The target was an acylphosphatase from Erysipelotrichia.

Target sequence: MVRKYYIFKGRVQGVGFRFTMYREATRLNLTGWVKNLYDGDVEACIQGDEQSINRLLKAMQSGHFIRIESMDVEELEVLPSESSFEMKN

Starting nanobody, numbered sequentially along the chain: QVQLVESGGGLVQAGGSLRLSCAASGFTSRIYYTYWYRQAPGKEREWVAAIDAKNGSTRYADSVKGRFTISRDNAKNTVYLQMNSLKPEDTAVYYCNVKTIDRSLGVTFYWGQGTQVTVSA

A model of the two together, with the target as the first chain:
């Protein structure tokens, strides 16, 4: 069980990124949230099994219109009370 | 006591320049990003520029590209916004916003009180 904060850079807004992540994270029993940033990036907090997070990131990179060029990653303490994955505006 | 203090606003004629400062003090969590926002009367607050504290990368809103420059002086713990070729539509209160990250606290945002910029025709 790990919790990580991401900033995704590239062609990540206006391409279904947040919805795709919400759907895949929910399917993989991950918790957290995803939100667009004003500068064109997408930020997310993702918590769960590390293998499941890696599967999520692979699925995001396979999106037809999504292009992740780079990402910032920071590790956080687990939030045990978090029980869902949320798509934020 | 975390504080963000903007300064450098004022009245200037169109075509002129101003440099805004955002002085940060009292931070114990790592500064991750610093942003400038502005809000004109009767309008929603809009993003202007960002600087990544880790590597100094900068980004700008399309409306200010080529005219504004964000920069950082780590020794003074201060972020600047150099505004050139100012237009009346740049008139707004300008706000500094700092995003911090901490392993235990997560991501936190801090706002300054703002500094008025007025550009006359």
């Amino acid at each position: 069980m790990v919790r990580k904060y991401y900033i995704f850079k590239g062609r990540v807004q206006g391409v279904g990124f947040r919805f795709t992540m919400y759907r895949e994270a929910t399917r993989l029993n991950l918790t957290g949230w995803v939100k667009n940033l004003y500068d064109g990036d997408v930020e997310a907090c993702i918590q769960g099994d590390e293998q499941s997070i890696n599967r999520l990131l692979k699925a995001m990179q396979s999106g037809h219109f999504i292009r992740i060029e780079s990402m910032d990653v920071e590790e956080l303490e687990v939030l045990p009370s978090e029980s869902s994955f949320e798509m934020k505006n | 006591q975390v504080q963000l203090v903007e300064s450098g606003g004022g009245l200037v004629q169109a075509g002129g320049s101003l440099r805004l400062s955002c002085a940060a003090s009292g931070f114990t969590s790592r500064i991750y990003y610093t942003y400038w926002y502005r809000q004109a009367p009767g309008k929603e607050r809009e993003w202007v520029a960002a600087i990544d504290a880790k590597n100094g990368s900068t980004r700008y809103a399309d409306s200010v590209k080529g005219r504004f420059t964000i920069s950082r002086d780590n020794a003074k713990n201060t972020v600047y916004l150099q505004m050139n070729s100012l237009k009346p539509e740049d008139t707004a209160v300008y706000y500094c916003n700092v995003k911090t990250i901490d392993r235990s606290l997560g991501v936190t945002f801090y706002w300054g009180q703002g500094t008025q910029v007025t550009v006359s025709a």

All structures and effects described here came from computation, and none was measured in the laboratory.

The first round made the substitution Arg59Asp in the nanobody's CDR2. The arginine formed salt bridges with the target's Asp39 and Asp41 and a hydrogen bond to the backbone of Asp39, while lying near the like-charged Lys9. Predicted affinity decreased sharply, and the starting design remained the running best. The variant could not be placed reliably on the target. Setting a carboxylate opposite the target's aspartates had probably turned attraction into repulsion.

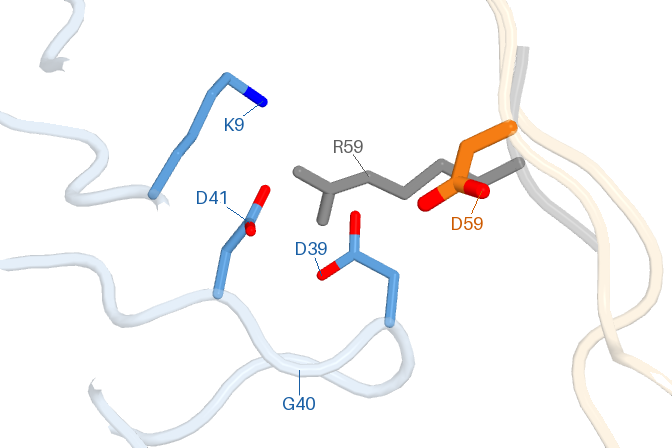
Arg59Asp beside the target's Lys9, Asp39 and Asp41, with the old side chain in gray, the new one in orange and target residues in blue. The close-ups each come from a single predicted structure, whose polar contacts are dashed; the text goes by what most predictions agree on, which may be fewer bonds.

The second round tried Tyr32Trp in CDR1, where the tyrosine rested against the target's Tyr5, Ile7 and Glu74. The variant came out far behind in the prediction and was dropped. No dependable binding geometry emerged. Tryptophan kept the position aromatic, but its larger ring system may not have fitted the space that suited tyrosine.

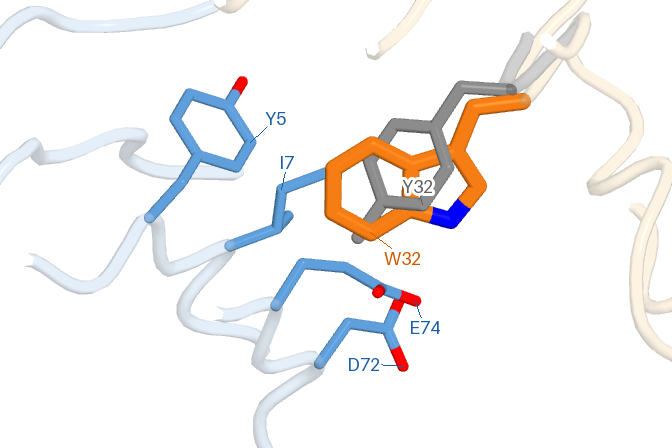
Tyr32Trp with the target's Tyr5, Ile7, Asp72 and Glu74.

Round three combined Thr28Asn and Tyr32Pro, both in CDR1. Thr28 had no lasting contact with the target, whereas Tyr32 lay against the target's Tyr5, Ile7 and Glu74. The pair caused a large decrease in predicted affinity and was rejected. The modelled complex was too uncertain to interpret. Proline removed the aromatic ring and restricted the backbone, which made it a plausible cause, although the two effects could not be separated.

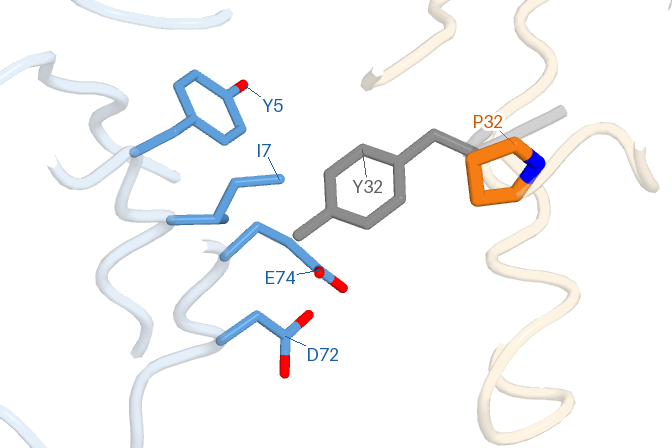
Tyr32Pro, one of the paired substitutions, near the target's Tyr5, Ile7, Asp72 and Glu74.

In round four, Tyr32Asn replaced the same ring, which covered the target's Tyr5, Ile7 and Glu74, with a small amide. This design fell behind in the prediction, and the tyrosine stayed. Asn32 only grazed the target's Glu74, and the nanobody's Ile101 lost its contact with the target's Leu76. A short polar side chain apparently could not stand in for the broad face of the ring.

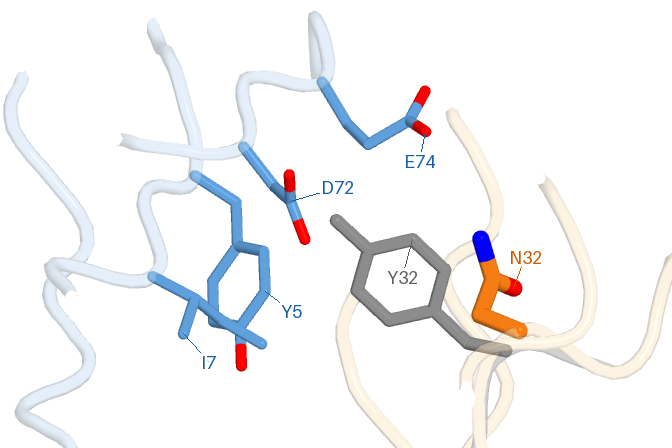
Tyr32Asn shown against the target's Tyr5, Ile7, Asp72 and Glu74.

Round five moved to CDR3 with Ser104Thr. The serine formed a hydrogen bond with the target's Glu77. Predicted affinity was essentially unchanged, so the running best stood. Threonine preserved the hydrogen bond and also leaned against the glutamate. There seemed to be room for its methyl group, but little to gain from it.

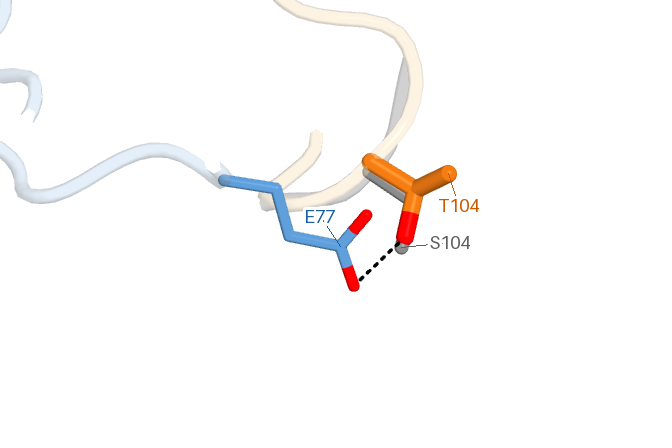
Ser104Thr next to the target's Glu77.

Round six tested Ser104Lys, exchanging the hydroxyl that bonded to the target's Glu77 for a long, positively charged side chain. The variant came out ahead in the prediction and became the running best. Lys104 lay against Glu77 without retaining the hydrogen bond. No salt bridge appeared, but a positive charge near this acidic part of the target may still have been favorable, which would explain why lysine helped where neutral threonine had not.

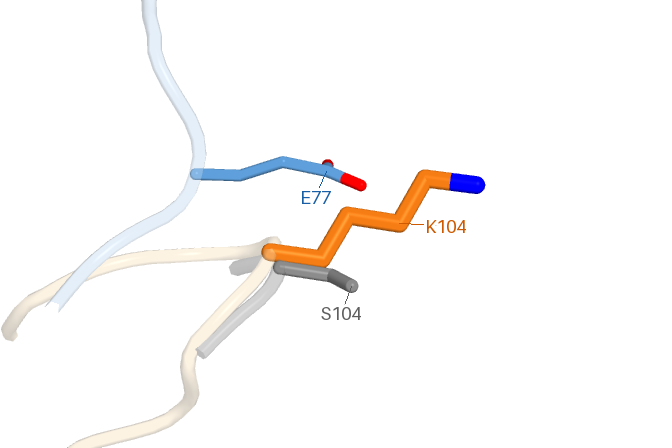
Ser104Lys alongside the target's Glu77.

Round seven introduced Tyr32Gln into the new running best, again removing the ring that met the target's Tyr5, Ile7 and Glu74. Predicted affinity dropped steeply, and the substitution was discarded. The variant had no trustworthy placement, so contacts could not explain why glutamine fared worse than asparagine. Taken together, the variants at this position suggested a need for both the size and the flat shape of tyrosine.

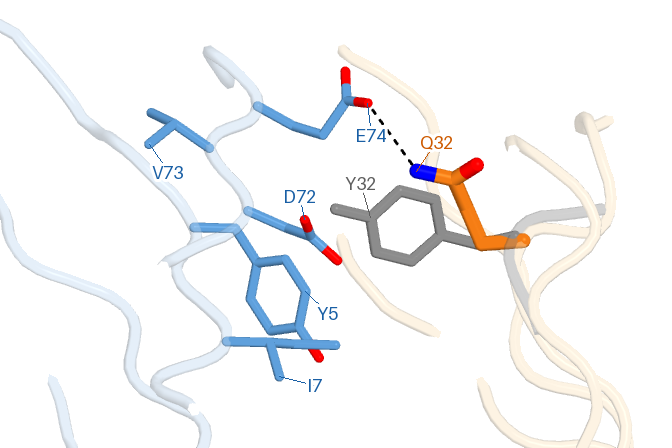
Tyr32Gln with the target's Tyr5, Ile7 and Asp72 to Glu74.

Round eight paired Arg30His in CDR1 with Arg103Ile in CDR3. Arg30 formed a salt bridge with the target's Glu74, and the backbone of Arg103 was hydrogen-bonded to that of the target's Glu77. The combination finished far behind in the prediction and was not kept. His30 made no persistent contact. Ile103 retained the backbone bond and pressed against the target's Leu76, but the neighboring Lys104 lost its contact with Glu77. Removing positive charge opposite an acidic surface may have been costly, though neither substitution could be blamed individually.

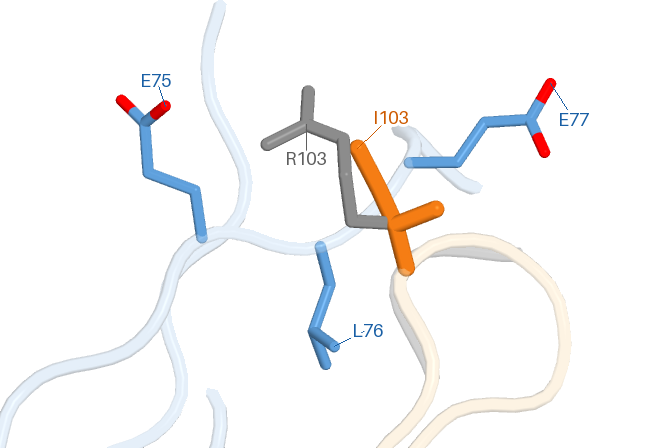
Arg103Ile, one member of the pair, beside the target's Glu75, Leu76 and Glu77.

In round nine, Tyr33Leu in CDR1 accompanied Gly106Asn in CDR3. Tyr33 rested on the target's Ile7 and formed hydrogen bonds with its Lys9 and Asp72, while Gly106 only brushed the target's Leu76. Predicted affinity decreased greatly, leaving the running best as it was. Leu33 made just glancing contact with the target's Ile7 and Leu37, and Asn106 formed a hydrogen bond with the target's Arg3. The nanobody's Arg59 settled closer against the target's Asp39, but Lys54 lost its salt bridge to the target's Asp72, and Lys99 its hydrogen bond to the target's Tyr5. The losses evidently outweighed the gains, although each substitution's share was unknown.

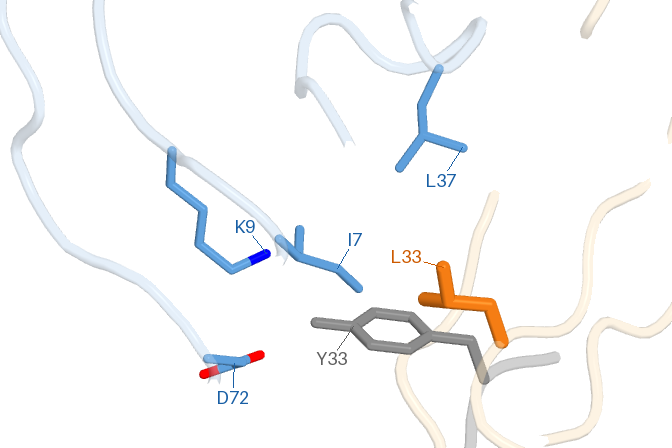
Tyr33Leu, one of the two substitutions, among the target's Ile7, Lys9, Leu37 and Asp72.

Round ten made the substitution Val107Pro in CDR3, where the valine touched the target's Tyr5. Predicted affinity increased, and the proline joined Lys104 in the running best. Pro107 kept the contact with Tyr5 and also reached the target's Trp33. Proline rings often sit well against aromatic faces, so the wider contact was a likely source of the gain. Stiffening of the loop may also have contributed.

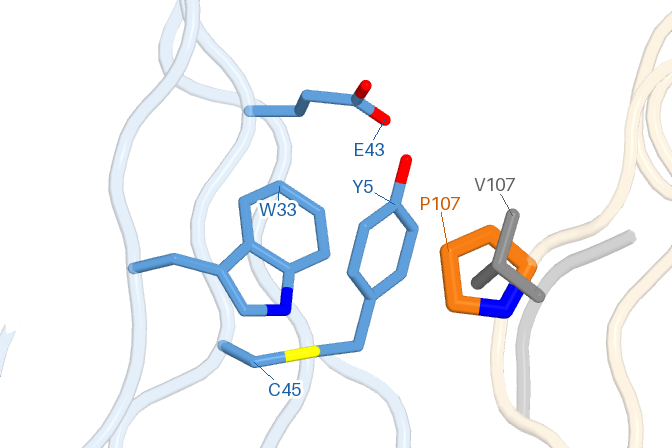
Val107Pro with the target's Tyr5, Trp33, Glu43 and Cys45.

Round eleven tried Arg59Lys. The arginine was paired with the target's Asp39 and Asp41 and lay close to its Lys9. The variant came out about level in the prediction and was not adopted. Lys59 kept the salt bridge to Asp41, rested against Asp39 and formed a hydrogen bond to its backbone. Elsewhere, the nanobody's Trp47 gained contact with the target's Tyr38, while Ile101 lost contact with the target's Leu76. Either basic side chain seemed compatible with this acidic patch.

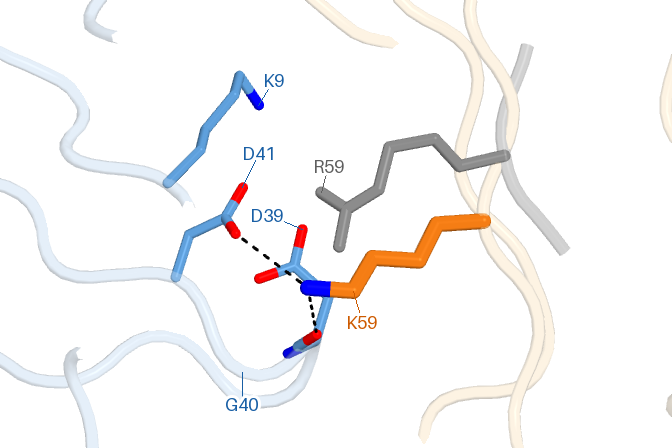
Arg59Lys facing the target's Lys9, Asp39, Gly40 and Asp41.

Round twelve examined Tyr35His, at a CDR1 position whose tyrosine only skimmed the target's Asp39. A large decrease in predicted affinity followed, and the tyrosine was retained. His35 made the same faint contact, so the local interactions did not explain the result. The nanobody's Tyr32 lost contact with the target's Tyr5, as did Ile101 with the target's Leu76. Meanwhile, Tyr32 gained a hydrogen bond to the target's Glu74, and Trp47 met the target's Tyr38. Tyr35 may therefore have helped to position the binding loops.

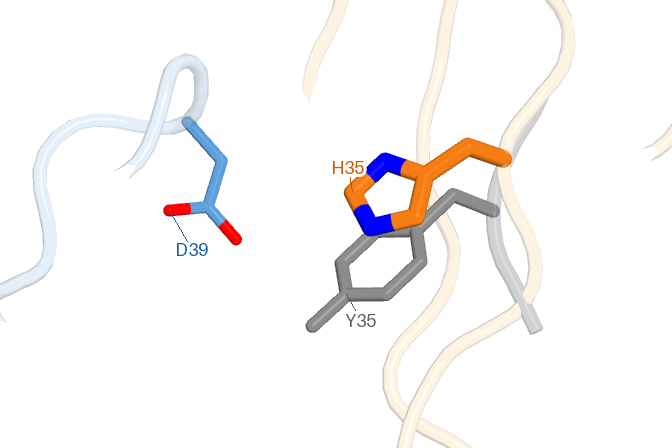
Tyr35His near the target's Asp39.

Round thirteen combined Asp52Asn in CDR2 with Phe109Asn in CDR3. Asp52 sat close to the like-charged Asp72 of the target, and Phe109 lay against the target's Leu37. The pair came out ahead in the prediction, and both substitutions entered the running best. Asn52 touched Asp72 only lightly, and Asn109 had no regular contact with the target. The nanobody's Lys54 gained a salt bridge to the target's Glu74, while Lys99 lost its hydrogen bond to the target's Tyr5. Relief of repulsion between the aspartates was a plausible explanation, but neither substitution was tested alone.

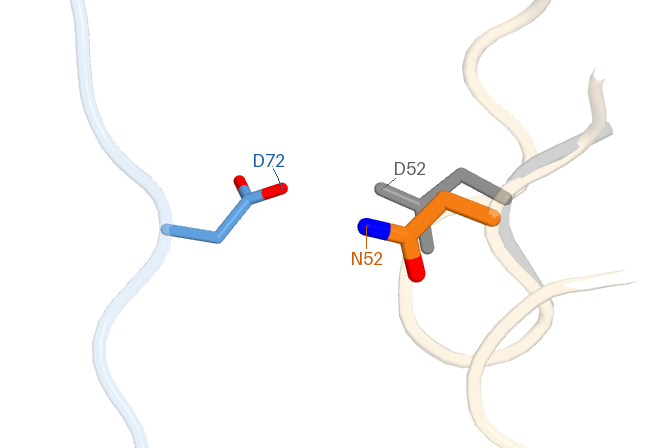
Asp52Asn, one of the paired substitutions, opposite the target's Asp72.

Round fourteen tested Tyr33Glu. By then, the tyrosine lay against the target's Ile7 and Asp72 and formed hydrogen bonds with its Lys9 and Asp72. Predicted affinity decreased, and the substitution was set aside. Glu33 lost these contacts and put a negative charge near the target's Asp39 and Asp72. The nanobody's Tyr32 shifted from the target's Tyr5 and Glu74 toward Asp72, and Lys54 lost its salt bridge to Glu74, although Lys99 regained its hydrogen bond to Tyr5. Losing the ring and hydroxyl probably mattered, and charge repulsion may have added to the cost.

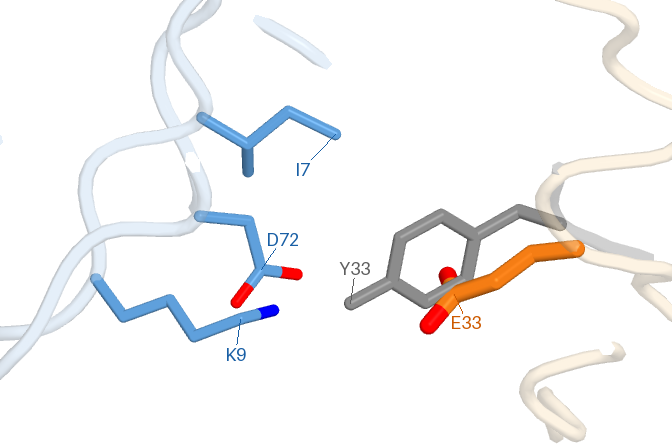
Tyr33Glu with the target's Ile7, Lys9 and Asp72.

Round fifteen made Tyr35Leu and Arg103Leu together. Tyr35 had marginal contacts with the target's Ile7, Leu37 and Asp39, and Arg103 shared a backbone hydrogen bond with the target's Glu77. The design landed far behind in the prediction and was rejected. Leu35 merely brushed Asp39, while Leu103 kept the backbone bond and also rested against Glu77. These small changes did not account for so large an effect. Both positions had been altered in earlier unfavorable designs, so either substitution, or both, could have been responsible.

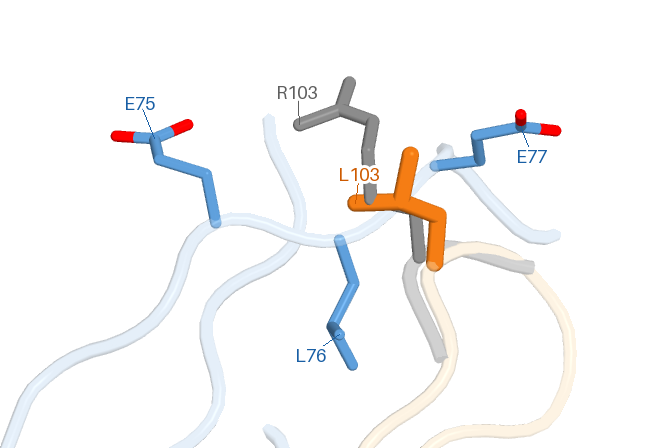
Arg103Leu, one member of the pair, along the target's Glu75, Leu76 and Glu77.

Round sixteen applied Tyr33Leu by itself, removing the tyrosine that engaged the target's Ile7, Lys9 and Asp72. The variant came out behind in the prediction and was not carried forward. Leu33 scarcely reached Ile7 and could form no side-chain hydrogen bonds, and a new contact between the nanobody's Trp47 and the target's Tyr38 did not compensate. Since glutamate had also been unfavorable, the position appeared to need tyrosine's combination of a ring and a hydroxyl group.

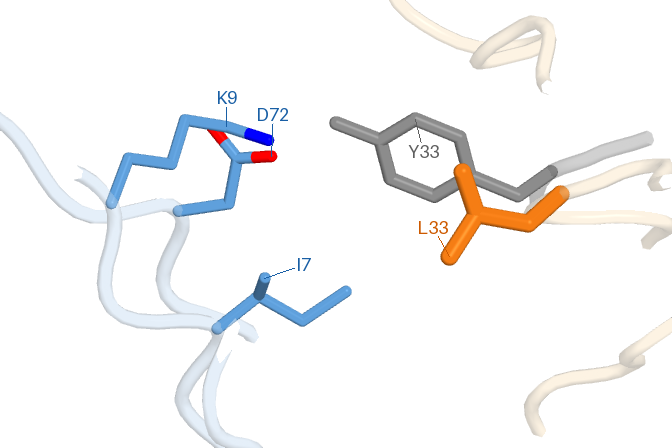
Tyr33Leu beside the target's Ile7, Lys9 and Asp72.

Round seventeen tried Arg30Lys, replacing the arginine that formed a salt bridge with the target's Glu74. Predicted affinity hardly moved, and the arginine stayed. Lys30 made only fleeting contact with Glu74. The salt bridge itself thus seemed dispensable, at least while a positive charge remained nearby.

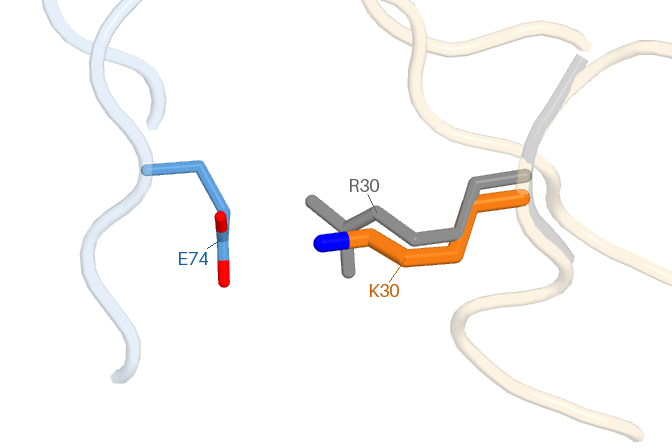
Arg30Lys next to the target's Glu74.

In round eighteen, Arg59Thr removed the side chain that bridged to the target's Asp39 and Asp41 and lay near its Lys9. The variant was roughly even with the running best in the prediction and did not replace it. Thr59 had no sustained contact with the target. The arginine's attraction to the aspartates may have been offset by repulsion from Lys9 and the cost of shedding water. The penalty for aspartate at this position had therefore probably come from adding negative charge more than from losing salt bridges.

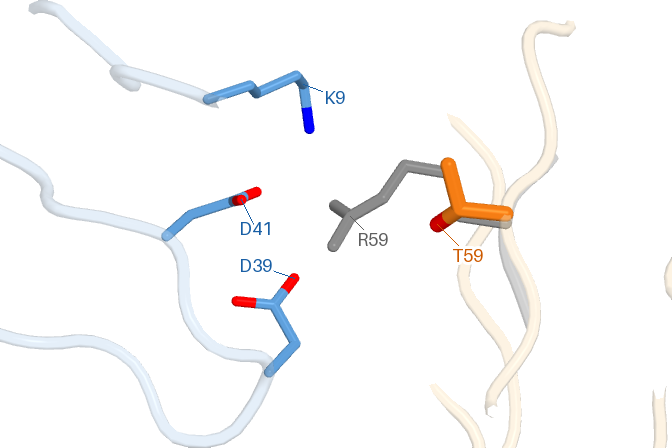
Arg59Thr with the target's Lys9, Asp39 and Asp41.

The best design overall was that of round thirteen, carrying Asp52Asn, Ser104Lys, Val107Pro and Phe109Asn. It came out far ahead of the starting nanobody in the prediction, and its interface was modelled with confidence.

Final sequence: QVQLVESGGGLVQAGGSLRLSCAASGFTSRIYYTYWYRQAPGKEREWVAAINAKNGSTRYADSVKGRFTISRDNAKNTVYLQMNSLKPEDTAVYYCNVKTIDRKLGPTNYWGQGTQVTVSA

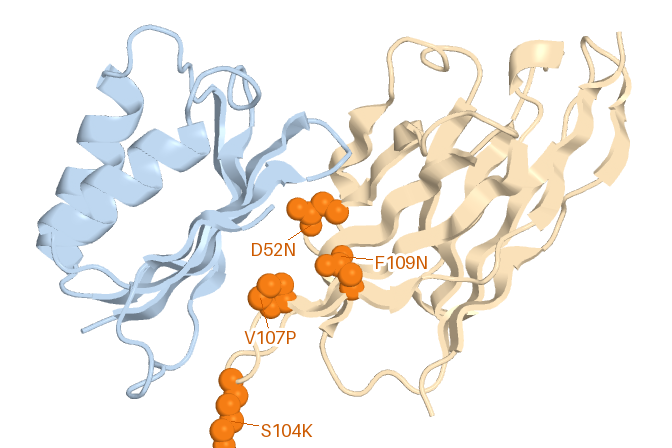
The final complex, with the target in pale blue, the nanobody in pale orange and the side chains that differ from the start as orange spheres.

Against this target, the predictions favored tyrosines at nanobody positions 32 and 33, the first covering the target's Tyr5 and Glu74 and the second engaging its Ile7, Lys9 and Asp72. They also favored tyrosine at position 35, despite its sparse contacts, and proline at 107 against the target's Tyr5 and Trp33. The modelled interface further included Ile101 on the target's Tyr5, Glu74 and Leu76, Tyr37 and Trp47 on its Tyr38 and Asp39, and salt bridges from Lys54 and Lys99 to its Glu74 and Glu43, though none of these nanobody positions was varied.

Opposite the target's many acidic residues, the predictions favored positive or neutral side chains: lysine at 104, arginine or lysine at 30, and arginine, lysine or threonine at 59. Asparagines at 52 and 109 were favored as a pair. The changes to avoid, by these predictions, were replacing Tyr32, Tyr33 or Tyr35 and placing acidic residues at 33 or 59. Hydrophobic replacements for Arg103 also warranted caution, although they were tested only alongside other substitutions.